# Designing an antibody against a NUDIX hydrolase

Our target is a NUDIX hydrolase from Halosimplex: MTDEETRADRKERYHRVLRTVALNTGGAQHPGCRPYQIRLILCAHANLPVDGVERSVRAAVENDDLYRWTDGEGRERLTLATKPDLRGVAVYWAERGDQQRLESANRAIREVREDTGLPGKR

Our starting antibody Fv, with each chain numbered sequentially: VH: EVQLVESGGGLVQPGGSLRLSCAASGFTLIRSMIHWVRQAPGKGLEWVAYIFGFKSFTSYADSVKGRFTISADTSKNTAYLQMNSLRAEDTAVYYCARVPSSGELIPGGHFGYYFDYWGQGTLVTVSS VL: DIQMTQSPSSLSASVGDRVTITCRASQSINLYLAWYQQKPGKAPKLLIYSVSNLQSGVPSRFSGSRSGTDFTLTISSLQPEDFATYYCQQGWDEPYTFGQGTKVEIK

A model of the two together, with the target as the first chain:
Amino acid sequence: MTDEETRADRKERYHRVLRTVALNTGGAQHPGCRPYQIRLILCAHANLPVDGVERSVRAAVENDDLYRWTDGEGRERLTLATKPDLRGVAVYWAERGDQQRLESANRAIREVREDTGLPGKR
Amino acid sequence: EVQLVESGGGLVQPGGSLRLSCAASGFTLIRSMIHWVRQAPGKGLEWVAYIFGFKSFTSYADSVKGRFTISADTSKNTAYLQMNSLRAEDTAVYYCARVPSSGELIPGGHFGYYFDYWGQGTLVTVSS
Amino acid sequence: DIQMTQSPSSLSASVGDRVTITCRASQSINLYLAWYQQKPGKAPKLLIYSVSNLQSGVPSRFSGSRSGTDFTLTISSLQPEDFATYYCQQGWDEPYTFGQGTKVEIK
């Protein structure tokens, strides 16, 4: 009971992190969500513990569900690991002529799985 | 252009089943949040369920929990509402609606579930 | 569940009138309130999101404001195309409830 309840809370927080990034990303014009936006929405507004939200962000990056990158102004950004969203990152770097970072975004696009969330899918 | 088109409505007996479709175009379902909202004849709007396409996270109103299942086929860019154990009170026009996504354009308002595009609706009638 | 209570349930007005519709939330919903317009046989149309932001294409005669848990939609000078039913909706917590609606009719 208690372990399953804790696991359920962690799963819900993880999904809320992913949704927050997705809804606060505007394609190529705004290709990634800022970490402060996640804290504002989930911690300040929704009263989730900051440490828990930060653990979920790190886990999402480690699981390749979020792409973490630094924009041309040195600001950290998080982008949902879907082809449409990551193409926004690639466009961002292509417009700036940064081939190394463009190649990083393109590699992330190639690594996106067509079916998400299912074990054993290719 | 963003468009949502519902289909699958019709007449069904109490206890029966029906599957509604919401075909999306002009945006990509895998990264989007789609809601179902219904409106009984002559009545107001009632939220039913949503799906977030990435990892297929879902939630349901208590009135439909256990009877309705929302799903998505992201390869077809289509969401579905499977309705089982239908009751007379489920009679309504069913709309699918999109929650917009945006960058840093809305101070303090970058989340919250409001619906910028709606389909035309599909009528479900549950009657003997 | 968060209840959204609209007032009035209906009103009659003339072209050019200033119209005010209110919506009260049963608990705090921060700024996550939207307004919709619905005409007979049509889907709702988003007018205002996050209390006071006009959706693209919505005329500037529409405005929204907040005082605590009381929210207001104002039409500064009613036009013939504004005769419709208006709904508020909270986007804070599920179920994402709507007000019961306010029907605006021609006097």
């Amino acid at each position: 009971m208690t372990d399953e309840e804790t696991r359920a809370d962690r799963k819900e927080r993880y999904h809320r992190v992913l949704r927050t990034v997705a809804l606060n990303t505007g394609g190529a014009q705004h290709p990634g969500c800022r970490p402060y936006q996640i804290r504002l929405i989930l911690c300040a507004h929704a009263n989730l513990p900051v440490d828990g939200v930060e653990r979920s962000v790190r886990a999402a990056v480690e699981n390749d569900d979020l792409y973490r990158w630094t924009d041309g102004e040195g600001r950290e950004r998080l982008t949902l690991a879907t082809k449409p969203d990551l193409r926004g990152v690639a466009v961002y770097w292509a417009e700036r002529g940064d081939q190394q970072r463009l190649e990083s975004a393109n590699r992330a696009i190639r690594e996106v799985r067509e079916d998400t969330g299912l074990p054993g899918k290719r | 252009e963003v468009q949502l088109v519902e289909s699958g409505g019709g007449l069904v007996q109490p206890g029966g089943s029906l599957r509604l479709s919401c075909a999306a175009s002009g945006f990509t379902l895998i990264r989007s949040m789609i809601h179902w909202v219904r409106q009984a004849p002559g009545k107001g709007l009632e939220w039913v369920a949503y799906i977030f396409g990435f990892k297929s996270f879902t939630s349901y109103a208590d009135s439909v929990k256990g009877r309705f299942t929302i799903s998505a086929d992201t390869s077809k860019n289509t969401a579905y509402l499977q309705m089982n154990s239908l009751r007379a009170e489920d009679t309504a026009v069913y709309y699918c609606a999109r929650v917009p996504s945006s960058g840093e354009l809305i101070p303090g308002g970058h989340f919250g579930y409001y619906f910028d595009y709606w389909g035309q609706g599909t009528l479900v009638t549950v009657s003997s | 569940d968060i209840q959204m209570t609209q007032s009035p349930s209906s009103l009659s007005a003339s072209v050019g009138d200033r119209v005010t519709i209110t919506c009260r939330a049963s608990q705090s919903i921060n700024l996550y309130l939207a307004w919709y317009q619905q005409k007979p046989g049509k889907a709702p149309k988003l007018l205002i999101y996050s209390v006071s932001n006009l959706q693209s294409g919505v005329p500037s005669r529409f405005s929204g404001s907040r005082s605590g848990t009381d929210f207001t939609l104002t039409i500064s000078s009613l036009q013939p195309e504004d005769f419709a039913t208006y709904y508020c909706q909270q986007g804070w917590d599920e179920p994402y409830t709507f007000g019961q609606g306010t029907k605006v009719e021609i006097k």

Every structure and binding outcome here comes from computer prediction, not from measurement.

## 1. Heavy S102→I

We begin with heavy S102→I, in CDR-H3, where serine makes a backbone hydrogen bond with target L23. So here's the deal: this mutant is predicted to bind better, and it becomes our baseline. Isoleucine keeps that bond and also rests against target N24, T25 and H30, probably covering surface that serine is too small to reach.

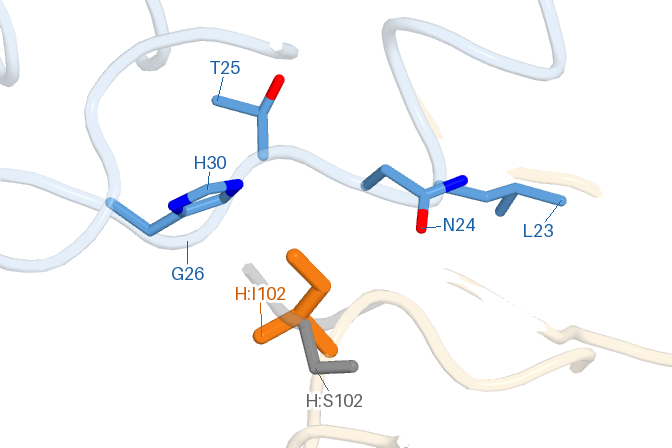
Heavy S102→I beside target L23, N24, T25 and H30, with the old side chain gray, the new one orange and the target blue. Dashes in these pictures mark polar contacts in a single prediction; a bond that most other predictions lack is treated as absent in the text.

## 2. Heavy F52→H and F54→L

Now to CDR-H2, with heavy F52→H and F54→L. F52 lies against target L18, R19 and A22, and F54 against target L18, D65, L80 and T82. Introducing both sharply decreases predicted affinity. No reliable pose emerges, so we can only suspect that this partly greasy patch needs the large rings.

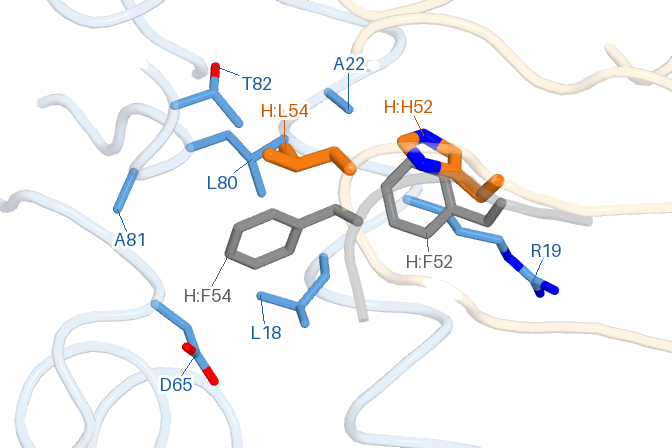
Heavy F52→H and F54→L, overlaid on the baseline pose near target L18, R19, D65 and L80.

## 3. Heavy R31→K, F52→P and S101→V

Next come heavy R31→K, F52→P and S101→V. R31 bonds to the backbone of target A22 and T25 and forms a salt bridge with target D85. F52 covers target L18, R19 and A22, and S101 touches target L23. Set against the target, this mutant shows a large predicted loss, with no dependable placement. Lysine lacks arginine's spread of hydrogen-bond donors and proline may distort its loop, but we can't apportion blame.

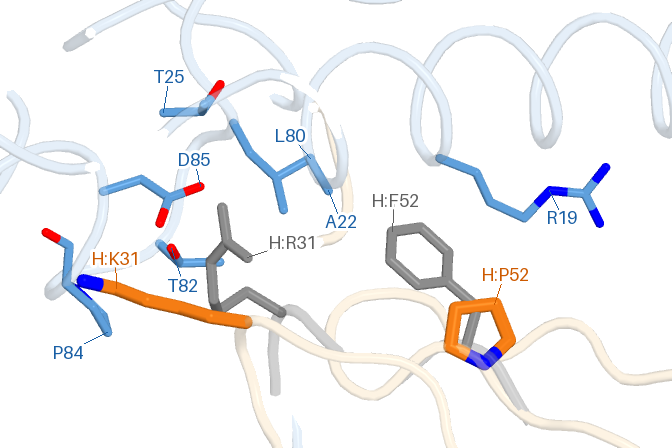
Heavy R31→K and F52→P, overlaid on the baseline pose near target R19, A22, T25 and D85.

## 4. Heavy I51→L and F57→L

Consider heavy I51→L and F57→L. I51 has no lasting target contact, while F57 leans on target H15. If we introduce these, the predicted verdict is weaker binding. Leucine 57 still meets H15, and leucine 51 stays off the target, so the contacts don't explain the decline.

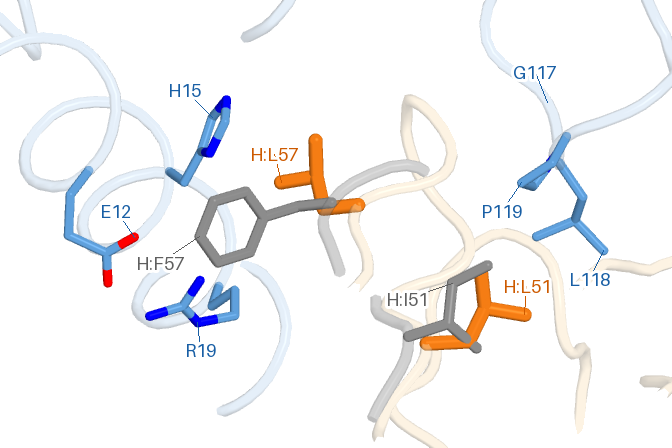
Heavy I51→L and F57→L near target E12, H15 and R19.

## 5. Heavy I30→V, F54→L and G109→Y

This mutant combines heavy I30→V, F54→L and G109→Y. I30 touches target T82, F54 sits by target L18, D65, L80 and T82, and G109 just grazes target L40 and I41. Here's the upshot: predicted binding is far worse. The antibody shifts pose, with positions 30 and 54 disengaged and the tyrosine against target L23. Lost packing or added bulk could be responsible.

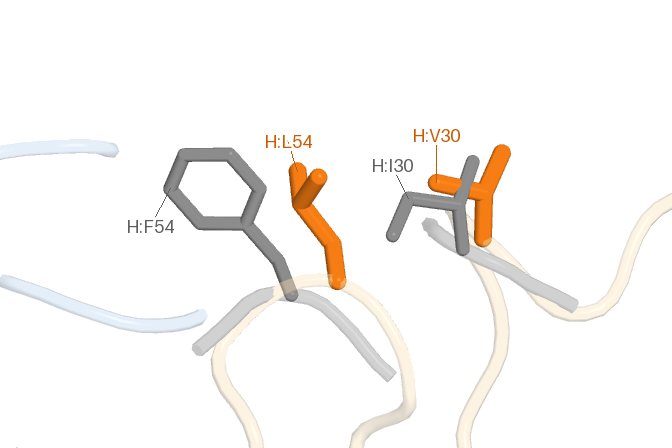
Heavy I30→V and F54→L, with the old binder overlaid on the new pose and no target residue near enough to draw.

## 6. Heavy F54→L

Now take heavy F54→L alone, replacing the ring that meets target L18, D65, L80 and T82. Introducing it greatly lowers predicted affinity, and the pose becomes uncertain. This substitution could therefore account for mutants 2 and 5 by itself. Leucine is hydrophobic too, so the site probably needs a ring's size and flat shape.

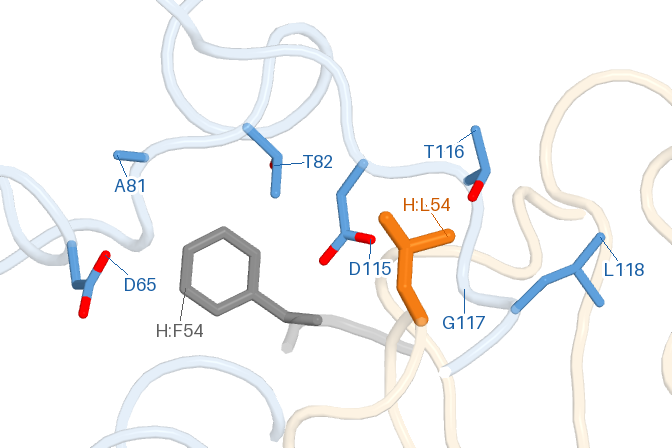
Heavy F54→L, overlaid on the baseline pose near target D65, A81 and T82.

## 7. Heavy F54→A and F57→E

Heavy F54→A and F57→E change the same ring and the one beside target H15. This mutant comes out with a large predicted loss of affinity and no trustworthy pose. Alanine presumably leaves the site around target L18 and L80 unfilled, and glutamate may also be repelled by nearby target E12.

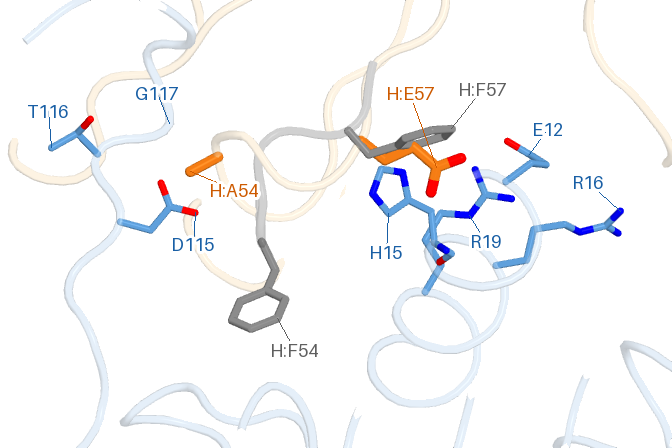
Heavy F54→A and F57→E, overlaid on the baseline pose near target E12, H15 and D115.

## 8. Heavy H110→I and light W92→F

Heavy H110→I and light W92→F both replace residues touching target H45, which H110 also hydrogen-bonds. If we make both, the prediction is improvement, and we carry them forward. Phenylalanine stays on H45, while isoleucine's backbone bonds to target N24. Elsewhere, heavy E104 gains a salt bridge with target R77, light N30 reaches H45, and heavy R31 loses its bond to target T25. The loops may settle better, though neither substitution earns separate credit.

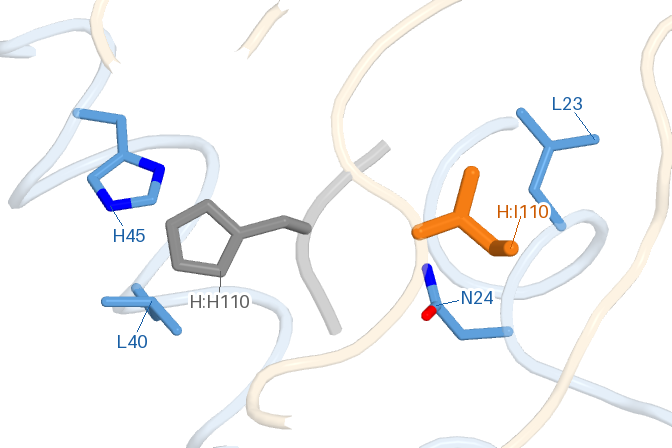
Heavy H110→I near target L23, N24, L40 and H45.

## 9. Heavy F54→G and I102→N

With heavy F54→G and I102→N, we change the ring by target L18 and L80 and the residue backbone-bonded to target L23. Here's how it goes: predicted binding is much worse, and the antibody finds no convincing position. Losing the ring is probably enough, so we learn little about asparagine.

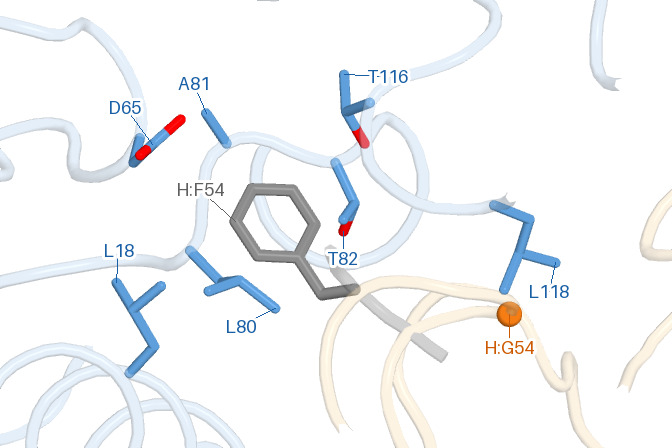
Heavy F54→G, overlaid on the baseline pose near target L18, D65, L80 and T82.

## 10. Heavy I30→V and light Y32→P

Next are heavy I30→V, at target T82, and light Y32→P, where tyrosine touches and hydrogen-bonds target H45. Introducing them decreases predicted affinity. Valine still reaches T82, but proline makes no steady contact, and light F92 loses H45 too. The weakened hold on H45 seems the likelier cause.

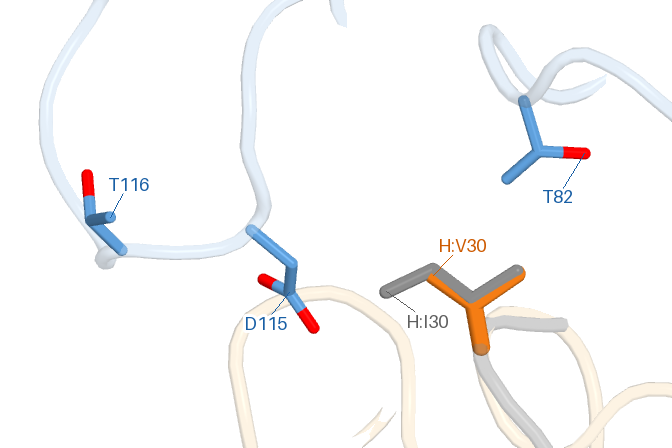
Heavy I30→V near target T82, D115 and T116.

## 11. Heavy Y50→V and light Y96→W

Heavy Y50→V and light Y96→W flank target R19, which Y50 hydrogen-bonds and Y96 only brushes. For this mutant we get a large loss in predicted affinity. Neither new residue engages the target, and heavy S101 and light Y32 lose hydrogen bonds as well. R19 may need the tyrosine hydroxyl, although tryptophan's bulk could also be disruptive.

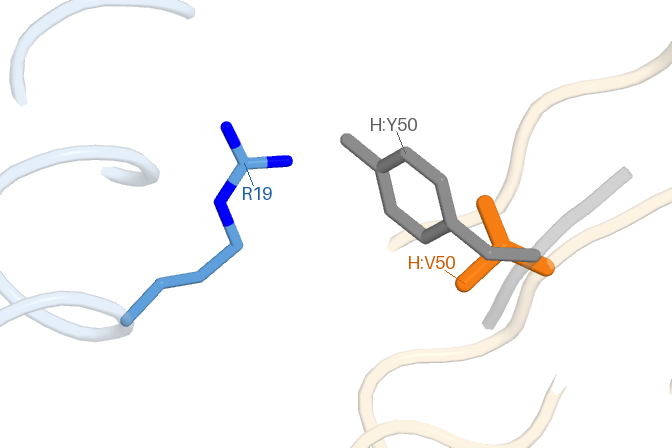
Heavy Y50→V beside target R19.

## 12. Heavy M33→I and I106→G

Now we have heavy M33→I and I106→G. M33 lies against target R19, and I106 has no persistent target contact. If both go in, binding is expected to improve, so this is our new baseline. Isoleucine 33 touches both target R19 and L23, while glycine stays clear. Heavy Y50 and F52 add packing and R31 regains target T25, though heavy S101 and E104 lose polar contacts. Snugger packing may explain the gain, but so might a more flexible CDR-H3.

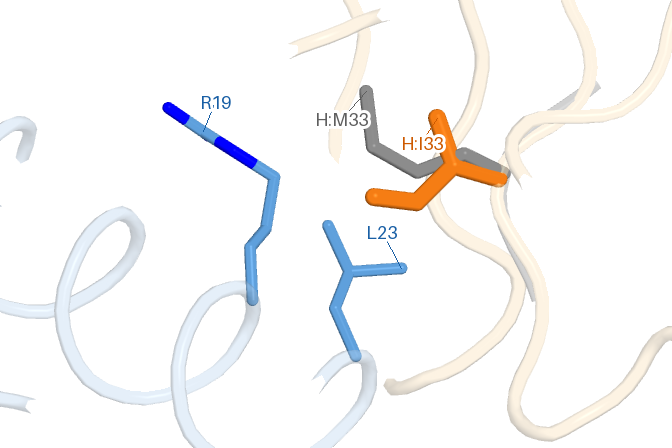
Heavy M33→I beside target R19 and L23.

## 13. Heavy T28→D, F54→Y and F111→A

Take heavy T28→D, F54→Y and F111→A. T28 skims target P84, F54 meets target L18, D65, L80 and T82, and F111 rests on target L40 and I41. So here's the deal: predicted binding is better, and all three join the baseline. Tyrosine preserves the ring's contacts and adds a hydrogen bond to D65. Aspartate settles against P84, alanine touches target L23, and heavy R31 reaches target T82 and P84. The hydroxyl is an appealing explanation, but we haven't isolated it.

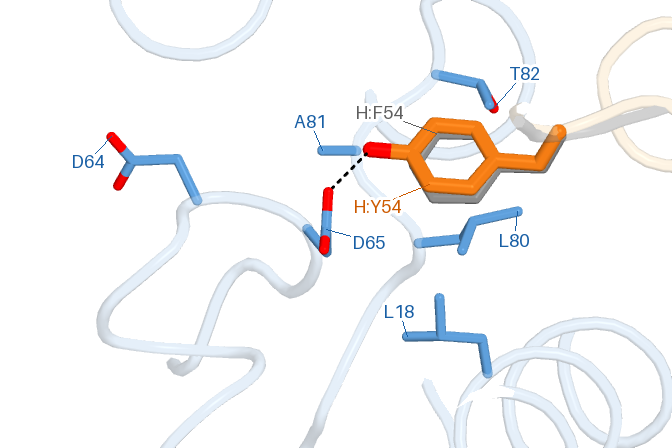
Heavy F54→Y among target L18, D65, L80 and T82.

## 14. Light N30→Q

Light N30→Q lengthens an amide side chain that touches target H45. Introducing it leaves predicted affinity about the same, so we keep asparagine. Glutamine holds the same contact, suggesting that either length fits.

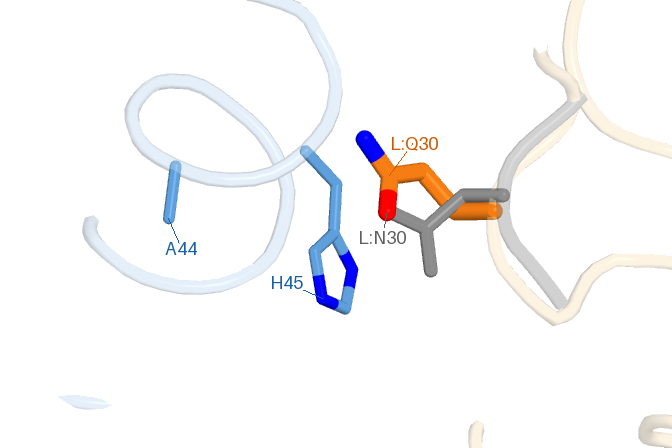
Light N30→Q beside target A44 and H45.

## 15. Heavy V99→M, I102→D and light Y32→W

This mutant carries heavy V99→M, heavy I102→D and light Y32→W. V99 touches target L23, I102 bonds to L23's backbone and covers target N24, T25 and H30, and Y32 hydrogen-bonds target H45. The result is a large predicted loss. Methionine keeps L23, but aspartate loses the backbone bond and only skims the surface. Tryptophan meets target I41 and H45 without a hydrogen bond. A charge probably suits position 102 poorly, though the other substitutions may contribute.

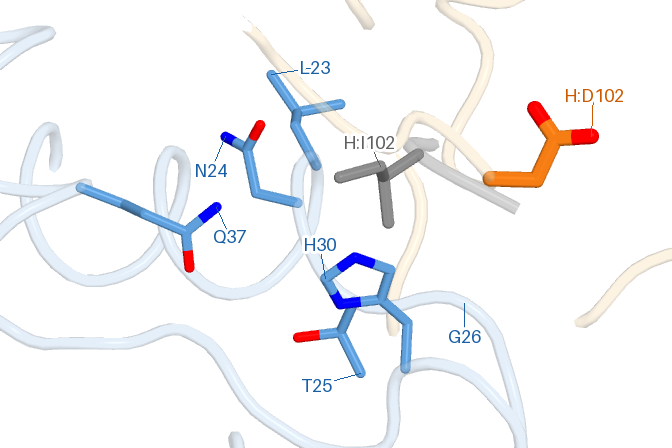
Heavy I102→D near target L23, N24, T25 and H30.

## What this target wants

Our best design is mutant 13, with a confidently modelled interface and far better predicted binding than the start. It carries heavy T28→D, M33→I, F54→Y, S102→I, I106→G, H110→I and F111→A, plus light W92→F.

Its sequence is: VH: EVQLVESGGGLVQPGGSLRLSCAASGFDLIRSIIHWVRQAPGKGLEWVAYIFGYKSFTSYADSVKGRFTISADTSKNTAYLQMNSLRAEDTAVYYCARVPSIGELGPGGIAGYYFDYWGQGTLVTVSS VL: DIQMTQSPSSLSASVGDRVTITCRASQSINLYLAWYQQKPGKAPKLLIYSVSNLQSGVPSRFSGSRSGTDFTLTISSLQPEDFATYYCQQGFDEPYTFGQGTKVEIK

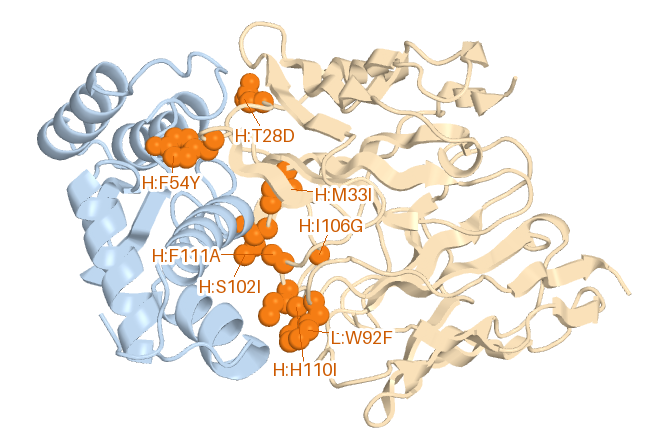
The final complex, with the target pale blue, the binder pale orange and side chains that differ from the start as orange spheres.

Our clearest evidence comes from single substitutions. The predictions favor an aromatic ring at heavy 54, against target L18 and L80, where tyrosine can also bond to D65. They favor isoleucine at heavy 102, beside target L23 through T25, and accept either amide at light 30.

With less certainty, they favor heavy Y50 bonding to target R19, heavy F52 and I33 packing around it, and heavy F57 at target H15. They also favor keeping heavy R31 paired with target D85, and light Y32 and F92 around target H45.

Above all, the predictions argue against trading the ring at heavy 54 for a smaller side chain. More tentatively, they warn against a charge at heavy 102 and against removing the tyrosines that bond to target R19 and H45.